Scientist: The surface our nanobody covers is part helix and part strand, with two loop segments alongside, on a BLUF domain-containing protein from Sphingobacteriaceae.

The target is: MYNIIYISTSSQFFDDYTLASILEASRENNKQVNVTGILLYADGTFLQVLEGEKEDVEYIFNKIICDFRHSNIIELVKGPVKNRIFVEWAMGFASANADVLQEFEGYVNPAELRFISDESHTAAMILLQSFVQNNRMN

The starting binder is: QVQLQESGGGLVQPGGSLRLSCAASGSIEDIELLGWYRQPPGKQREWVATIFSSGYLLYADSVKGRFAISRDNAKNTVYLQMNDLKPEDTAVYYCNAATNDEESWGQGTQVTVSS

Computed backbone of the complex, before any changes:
Amino acid sequence: MYNIIYISTSSQFFDDYTLASILEASRENNKQVNVTGILLYADGTFLQVLEGEKEDVEYIFNKIICDFRHSNIIELVKGPVKNRIFVEWAMGFASANADVLQEFEGYVNPAELRFISDESHTAAMILLQSFVQNNRMN
Amino acid sequence: QVQLQESGGGLVQPGGSLRLSCAASGSIEDIELLGWYRQPPGKQREWVATIFSSGYLLYADSVKGRFAISRDNAKNTVYLQMNDLKPEDTAVYYCNAATNDEESWGQGTQVTVSS
Repeated sequence: MYNIIYISTSSQFFDDYTLASILEASRENNKQVNVTGILLYADGTFLQVLEGEKEDVEYIFNKIICDFRHSNIIELVKGPVKNRIFVEWAMGFASANADVLQEFEGYVNPAELRFISDESHTAAMILLQSFVQNNRMN
Repeated sequence: QVQLQESGGGLVQPGGSLRLSCAASGSIEDIELLGWYRQPPGKQREWVATIFSSGYLLYADSVKGRFAISRDNAKNTVYLQMNDLKPEDTAVYYCNAATNDEESWGQGTQVTVSS
């Protein structure tokens, strides 16, 4: 197993429907190569955890680097990991329309997120918890 | 295994400053992040600040603009500079380190902000 965790700046502030479009496209692409993880968006900032086989994670990340919808990409964590944290790829962002967005497969309402307070605190879990708290997404 | 040792805690008046240190030893080459947590009296441990191996920094809202996290790679030491201290900052402060697979904690250092 391998992960890449990055933070980036969105090219603009995205509305809910644009974010839902990103969710649908990314979830299908990541599923096709067995890449799991979570993408968080808050106030112009993206944070993503990608998990999978090294070749597959790097393939997806190389596409992400070239995506015009964000810039200033900083790799926070990159390397081997023993186990996956996520069973599927998901996307979280706060919205007044969260009840409608629940119909999109892979949407997670950050106000309802239960991070991983469990047995193992890895760099990924610590970063996700810190990002949610730092951006008041819960 | 990574071992962490905090120091620099103490008693300080409101508005004062303290600098906490955390020396890391052992298997330090795989550390992805270092950070600080605190446990106020009678409350759960809460996150304070994190520094990544990339140099990227994150802070809890309650300490932004008052606290600064930094590291000295030559000494394998992370620092927390705490300025404009308030009674609410009273807590045991814990150093934390994480690799991609494991997490380590220090034993803690007491910070007390009181008149």

Colleague: All the structures and outcomes we discuss are computed predictions, with no experimental measurement behind them. Mutations are always in the binder, and numbering runs sequentially along each chain, without an antibody scheme.

Scientist: In CDR3, Asp101 rests against the target's Val81 and Lys82 and hydrogen-bonds to the Lys82 backbone. Would aspartate 101 to glutamate hurt the binder's grip?

Colleague: Yes, it is predicted to weaken binding. No reliable pose emerges, but since the charge is unchanged, the extra length may be responsible.

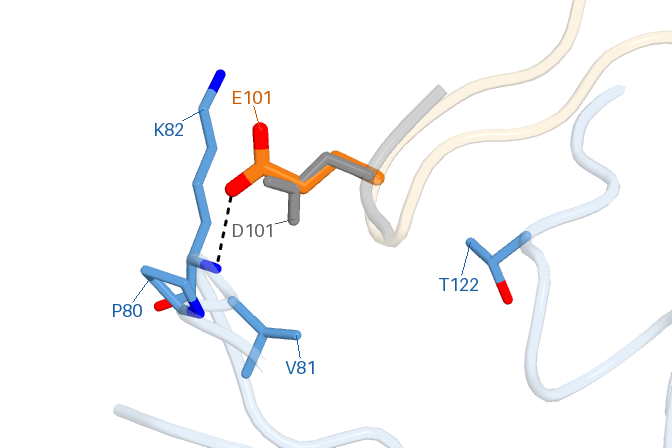
Aspartate 101 to glutamate near target Val81 and Lys82, with the old side chain gray, the new one orange and target residues blue. Each close-up shows one of several predicted models, with close polar atoms joined by dashes; only those that persist from model to model count as bonds in the text.

Scientist: Glu103, also in CDR3, hydrogen-bonds to the target's His121 and touches both it and Ile126. What verdict would you give glutamate 103 to tryptophan?

Colleague: Very unfavourable; predicted binding falls sharply. The binder's placement is uncertain, though such a large ring may be hard to accommodate here.

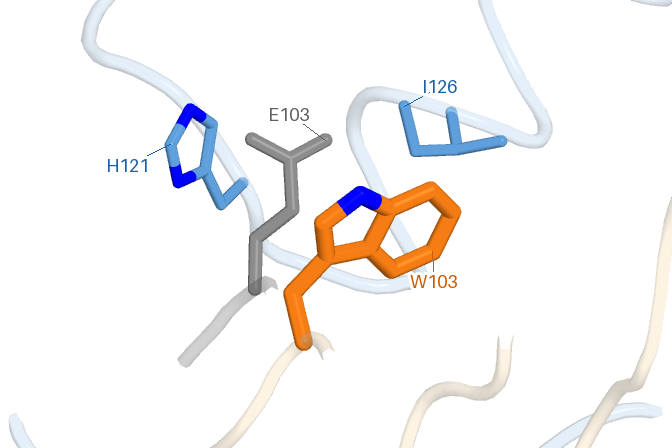
Glutamate 103 to tryptophan near target His121 and Ile126.

Scientist: Leu33 in CDR1 lies against Ala123 and Ile126 on the target's helix. How does leucine 33 to aspartate look?

Colleague: Very poor; modelled binding deteriorates greatly. There is no dependable structure, but burying a charge against nonpolar side chains is usually costly.

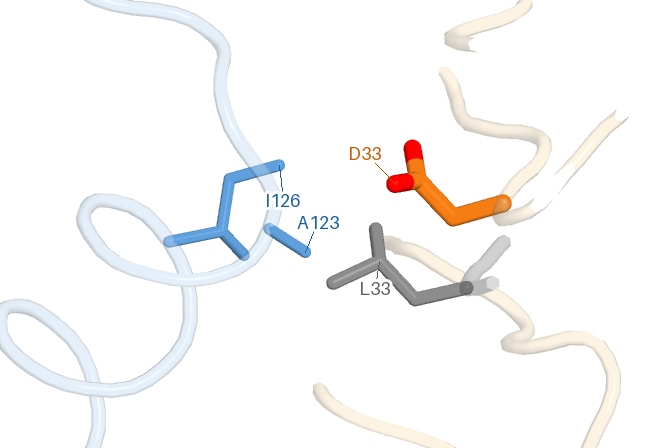
Leucine 33 to aspartate near target Ala123 and Ile126.

Scientist: At that same contact, how does leucine 33 to phenylalanine change affinity?

Colleague: It is predicted to lower it, again without a trustworthy pose. The loss is smaller than with aspartate, suggesting that nonpolar character helps but shape also matters.

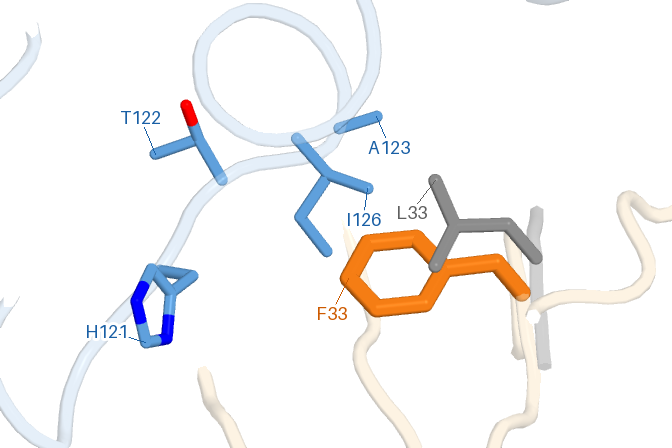
Leucine 33 to phenylalanine near target Ala123 and Ile126.

Scientist: Back at Asp101, with its bond to the target's Lys82 backbone, would aspartate 101 to serine hurt?

Colleague: Yes, predicted binding weakens greatly, and the pose is unresolved. With glutamate also losing, this position may need both aspartate's charge and its reach.

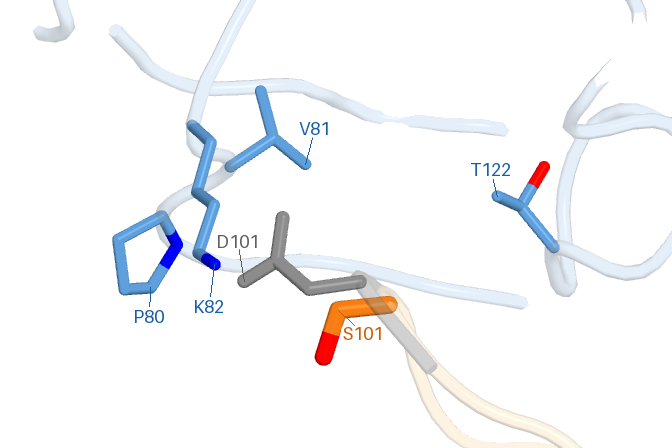
Aspartate 101 to serine near target Val81 and Lys82.

Scientist: Ser53 in CDR2 grazes the target's Leu76, while Glu103 meets its His121 and Ile126. What is your verdict on serine 53 to glycine with glutamate 103 to lysine?

Colleague: Unfavourable; computed binding goes down. A looser loop or the reversed charge could contribute, but the mutations come together and yield no clear pose.

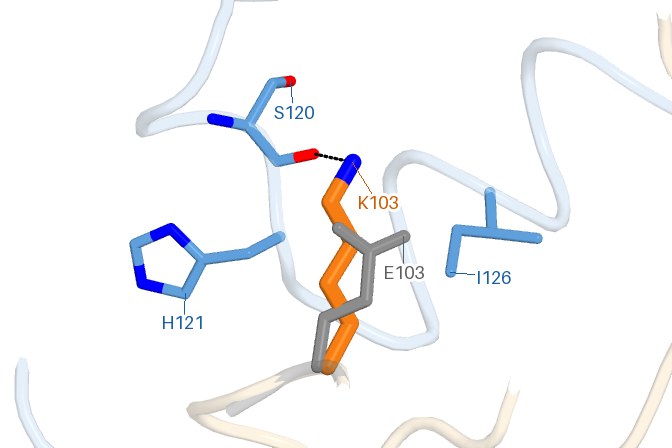
Glutamate 103 to lysine near target Ser120, His121 and Ile126.

Scientist: Thr50 in CDR2 makes no consistent target contact. How does threonine 50 to lysine look?

Colleague: Poor; binding is expected to deteriorate. No convincing pose emerges, so contacts cannot explain it. The starting sequence remains the best design so far.

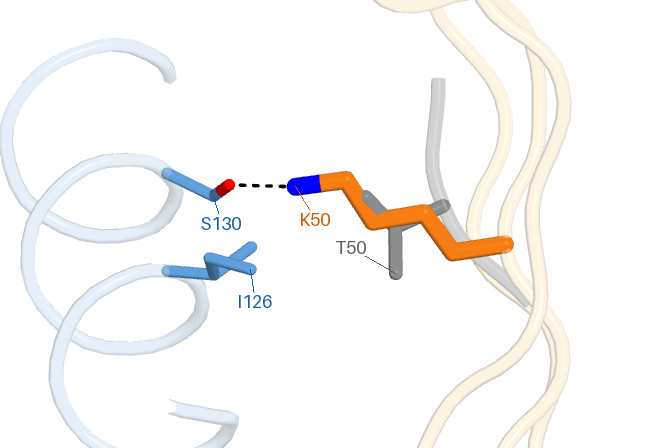
Threonine 50 to lysine near target Ile126 and Ser130.

Scientist: Ser54 in CDR2 only brushes the target's strand at Ile74, Glu75 and Leu76. How does serine 54 to asparagine change affinity?

Colleague: It raises predicted affinity greatly, making this the best design so far. Asn54 hydrogen-bonds to the target's Glu75 backbone, probably because its amide reaches farther than serine's hydroxyl. Elsewhere, binder Leu33 gains contact with target Leu127, and binder Glu103 bonds backbone to backbone with target His121.

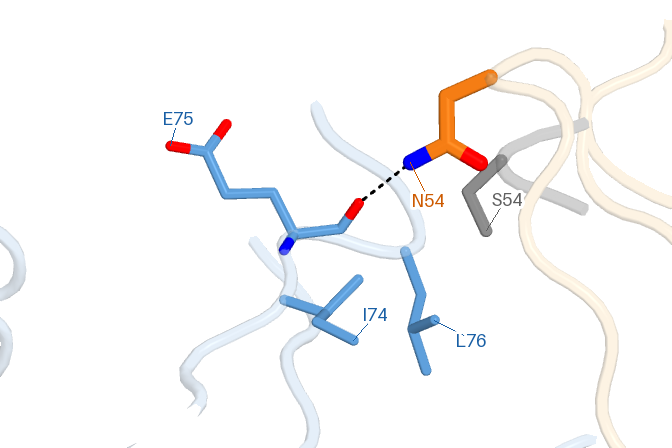
Serine 54 to asparagine near target Ile74, Glu75 and Leu76.

Scientist: With Asn54 kept, Leu58 in CDR2 touches the target's Ile7. Would leucine 58 to methionine hurt the grip?

Colleague: No, predicted binding holds about steady. Methionine meets target Leu127 instead, and gains elsewhere seem to offset losses, including binder Tyr37's hydrogen bond to target Ser130. Leucine stays.

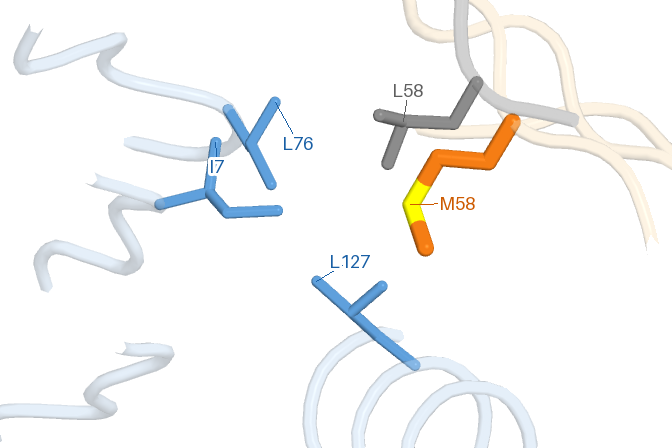
Leucine 58 to methionine near target Ile7, Leu76 and Leu127.

Scientist: Ser53 now has no lasting target contact. What verdict would you give serine 53 to arginine?

Colleague: Neutral; modelled binding is essentially flat, despite lost framework hydrogen bonds. Arginine doesn't engage the target either, which may explain the tolerance. Serine stays.

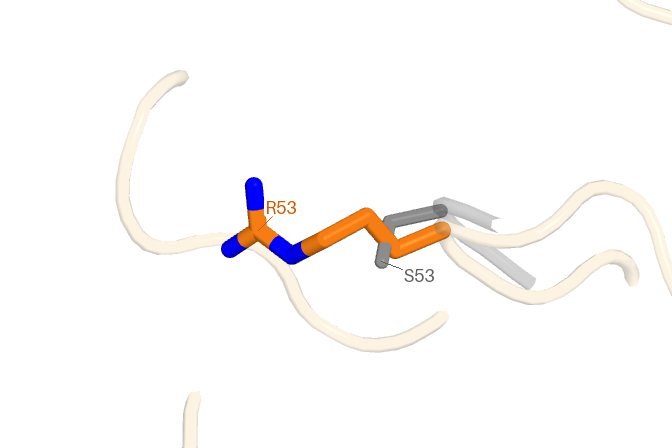
Serine 53 to arginine, with no target residue close enough to draw.

Scientist: Glu103 now bonds to the target's His121 through both backbone and side chain, and still touches its Ile126. How does glutamate 103 to aspartate look?

Colleague: Promising: predicted binding improves, and the mutation is carried forward. Asp103 keeps the backbone pairing, leaves Ile126, and directs its side-chain hydrogen bond to the His121 backbone. A shorter residue may fit this target loop more comfortably.

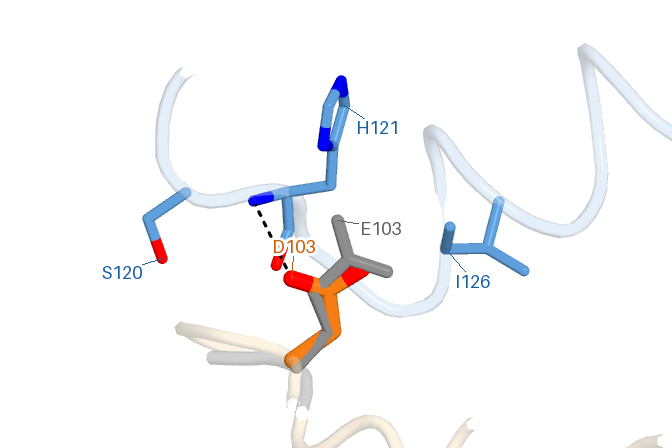
Glutamate 103 to aspartate near target Ser120, His121 and Ile126.

Scientist: Tyr56 in CDR2 covers the target's Ile74 and Leu76. How does tyrosine 56 to tryptophan change affinity?

Colleague: It lowers computed affinity, so tyrosine stays. Tryptophan keeps Leu76 but loses Ile74, and binder Trp47 loses its backbone hydrogen bond to target Gln133. The larger ring probably sits less well on the strand.

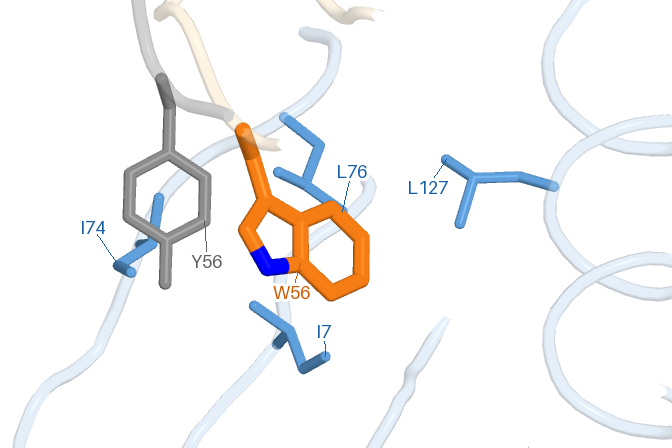
Tyrosine 56 to tryptophan near target Ile74 and Leu76.

Scientist: Glu32 in CDR1 leans on the target's Val77, and Asp103 holds its His121. Would glutamate 32 to glutamine with aspartate 103 to glycine hurt?

Colleague: No, this variant is predicted to bind better and becomes the best design so far. Gln32 keeps Val77 and hydrogen-bonds to the target's Lys78 backbone, plausibly because an amide can donate where a carboxylate cannot. Gly103 retains just the backbone pairing. Binder Leu33 and Tyr37 gain contact with target Ile126, and binder Asn96 bonds to target His121. Neither mutation can take the credit alone.

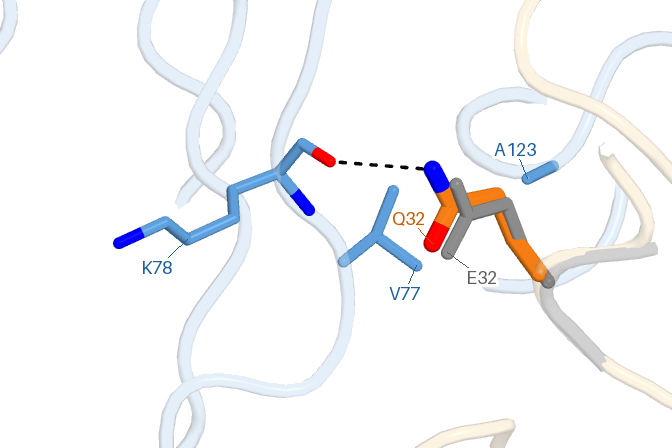
Glutamate 32 to glutamine near target Val77 and Lys78.

Scientist: Gln32 now holds the target's Val77 and Lys78, while Phe52 in CDR2 nestles against its Leu76, Val77 and Leu127. What is your verdict on glutamine 32 to phenylalanine with phenylalanine 52 to tryptophan?

Colleague: Unfavourable; predicted binding drops, and neither is kept. Phe32 touches Val77 but cannot make the Lys78 bond. Trp52 trades Val77 for target Ala123, and framework contacts along the helix rearrange. Either mutation could be responsible.

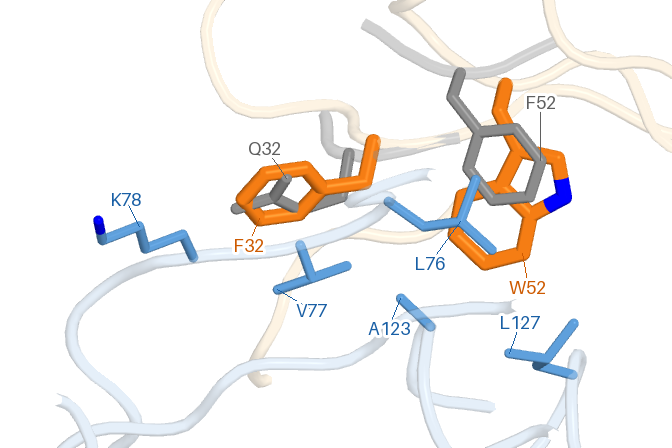
Glutamine 32 to phenylalanine and phenylalanine 52 to tryptophan near target Leu76, Val77, Lys78, Ala123 and Leu127.

Scientist: Starting from those same Gln32 contacts, how does glutamine 32 to asparagine look?

Colleague: Very poor; modelled binding deteriorates sharply, so glutamine stays. Asn32 touches target Val77 but misses the Lys78 backbone, and binder Asn96 loses its bond to target His121. The amide is probably one carbon too short.

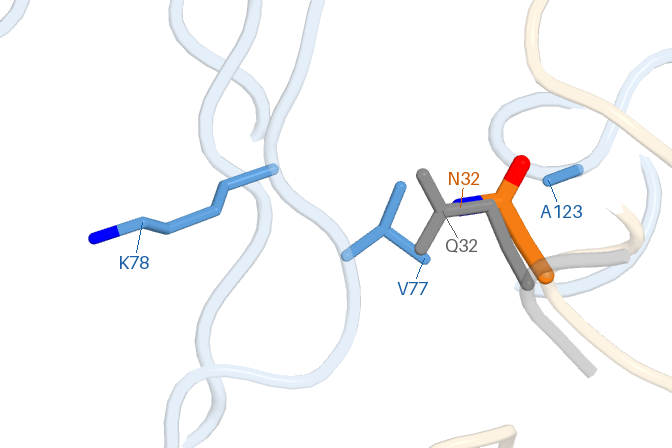
Glutamine 32 to asparagine near target Val77 and Lys78.

Scientist: Asn100 in CDR3 hydrogen-bonds to the target's Asn3 and its Gly79 and Pro80 backbones, and touches its Val81. How does asparagine 100 to glycine change affinity?

Colleague: It is expected to lower it, so asparagine stays. Glycine loses those bonds and only skims target Val81 and Thr122. Binder Gln32, Leu33 and Asn96 also lose contacts, suggesting that Asn100 steadies the wider interface.

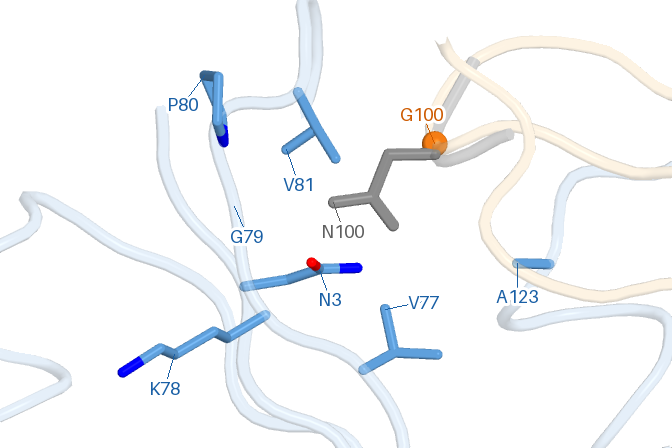
Asparagine 100 to glycine near target Asn3, Gly79, Pro80 and Val81.

Scientist: Tyr56 still lies across the target's Ile74 and Leu76. Would tyrosine 56 to phenylalanine hurt?

Colleague: No, predicted binding stays about level, and tyrosine is retained. Phenylalanine keeps both contacts, although binder Leu58 loses target Ile7. The ring seems to matter more than the hydroxyl.

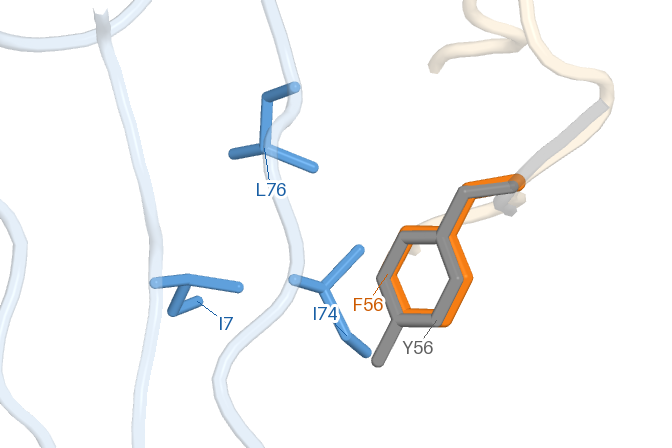
Tyrosine 56 to phenylalanine near target Ile7, Ile74 and Leu76.

Scientist: Which design comes out best overall?

Colleague: The one carrying glutamate 32 to glutamine, serine 54 to asparagine and glutamate 103 to glycine. It is predicted to bind far better than the start, with a confidently modelled interface.

Its sequence is: QVQLQESGGGLVQPGGSLRLSCAASGSIEDIQLLGWYRQPPGKQREWVATIFSNGYLLYADSVKGRFAISRDNAKNTVYLQMNDLKPEDTAVYYCNAATNDEGSWGQGTQVTVSS

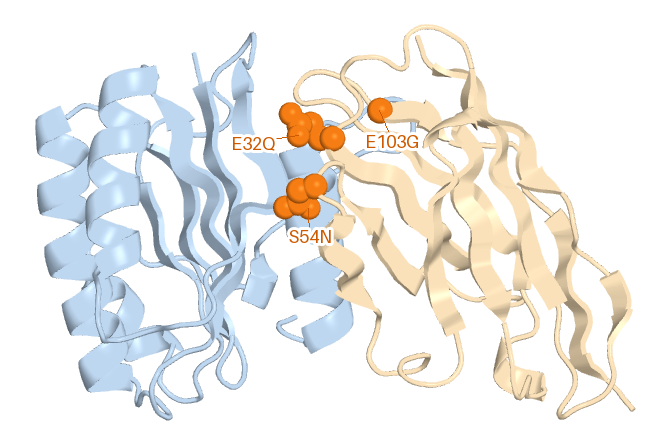
The final complex, with the target pale blue, the binder pale orange and side chains that differ from the start as orange spheres.

Scientist: So what does this target want from a binder?

Colleague: The predictions favour a closely fitted nonpolar patch: binder Leu33 on the target's Ala123, Ile126 and Leu127, Phe52 on its Leu76, Val77 and Leu127, and tyrosine or phenylalanine at 56 on its Ile74 and Leu76. Framework residues Tyr37, Trp47 and Trp105 add contacts along the helix.

Around that patch, they favour polar side chains of just the length to reach the target's backbone: binder Gln32 to Lys78, Asn54 to Glu75, Asn100 to Gly79 and Pro80, and Asp101 to Lys82. Binder position 103 seems to suit a small residue whose backbone pairs with target His121, while 53 tolerates arginine and 58 methionine.

They disfavour aspartate or phenylalanine at 33, lysine at 50, tryptophan at 56 or 103, shortening Gln32, and stripping the side chain from Asn100. At 101, even one extra carbon costs predicted binding.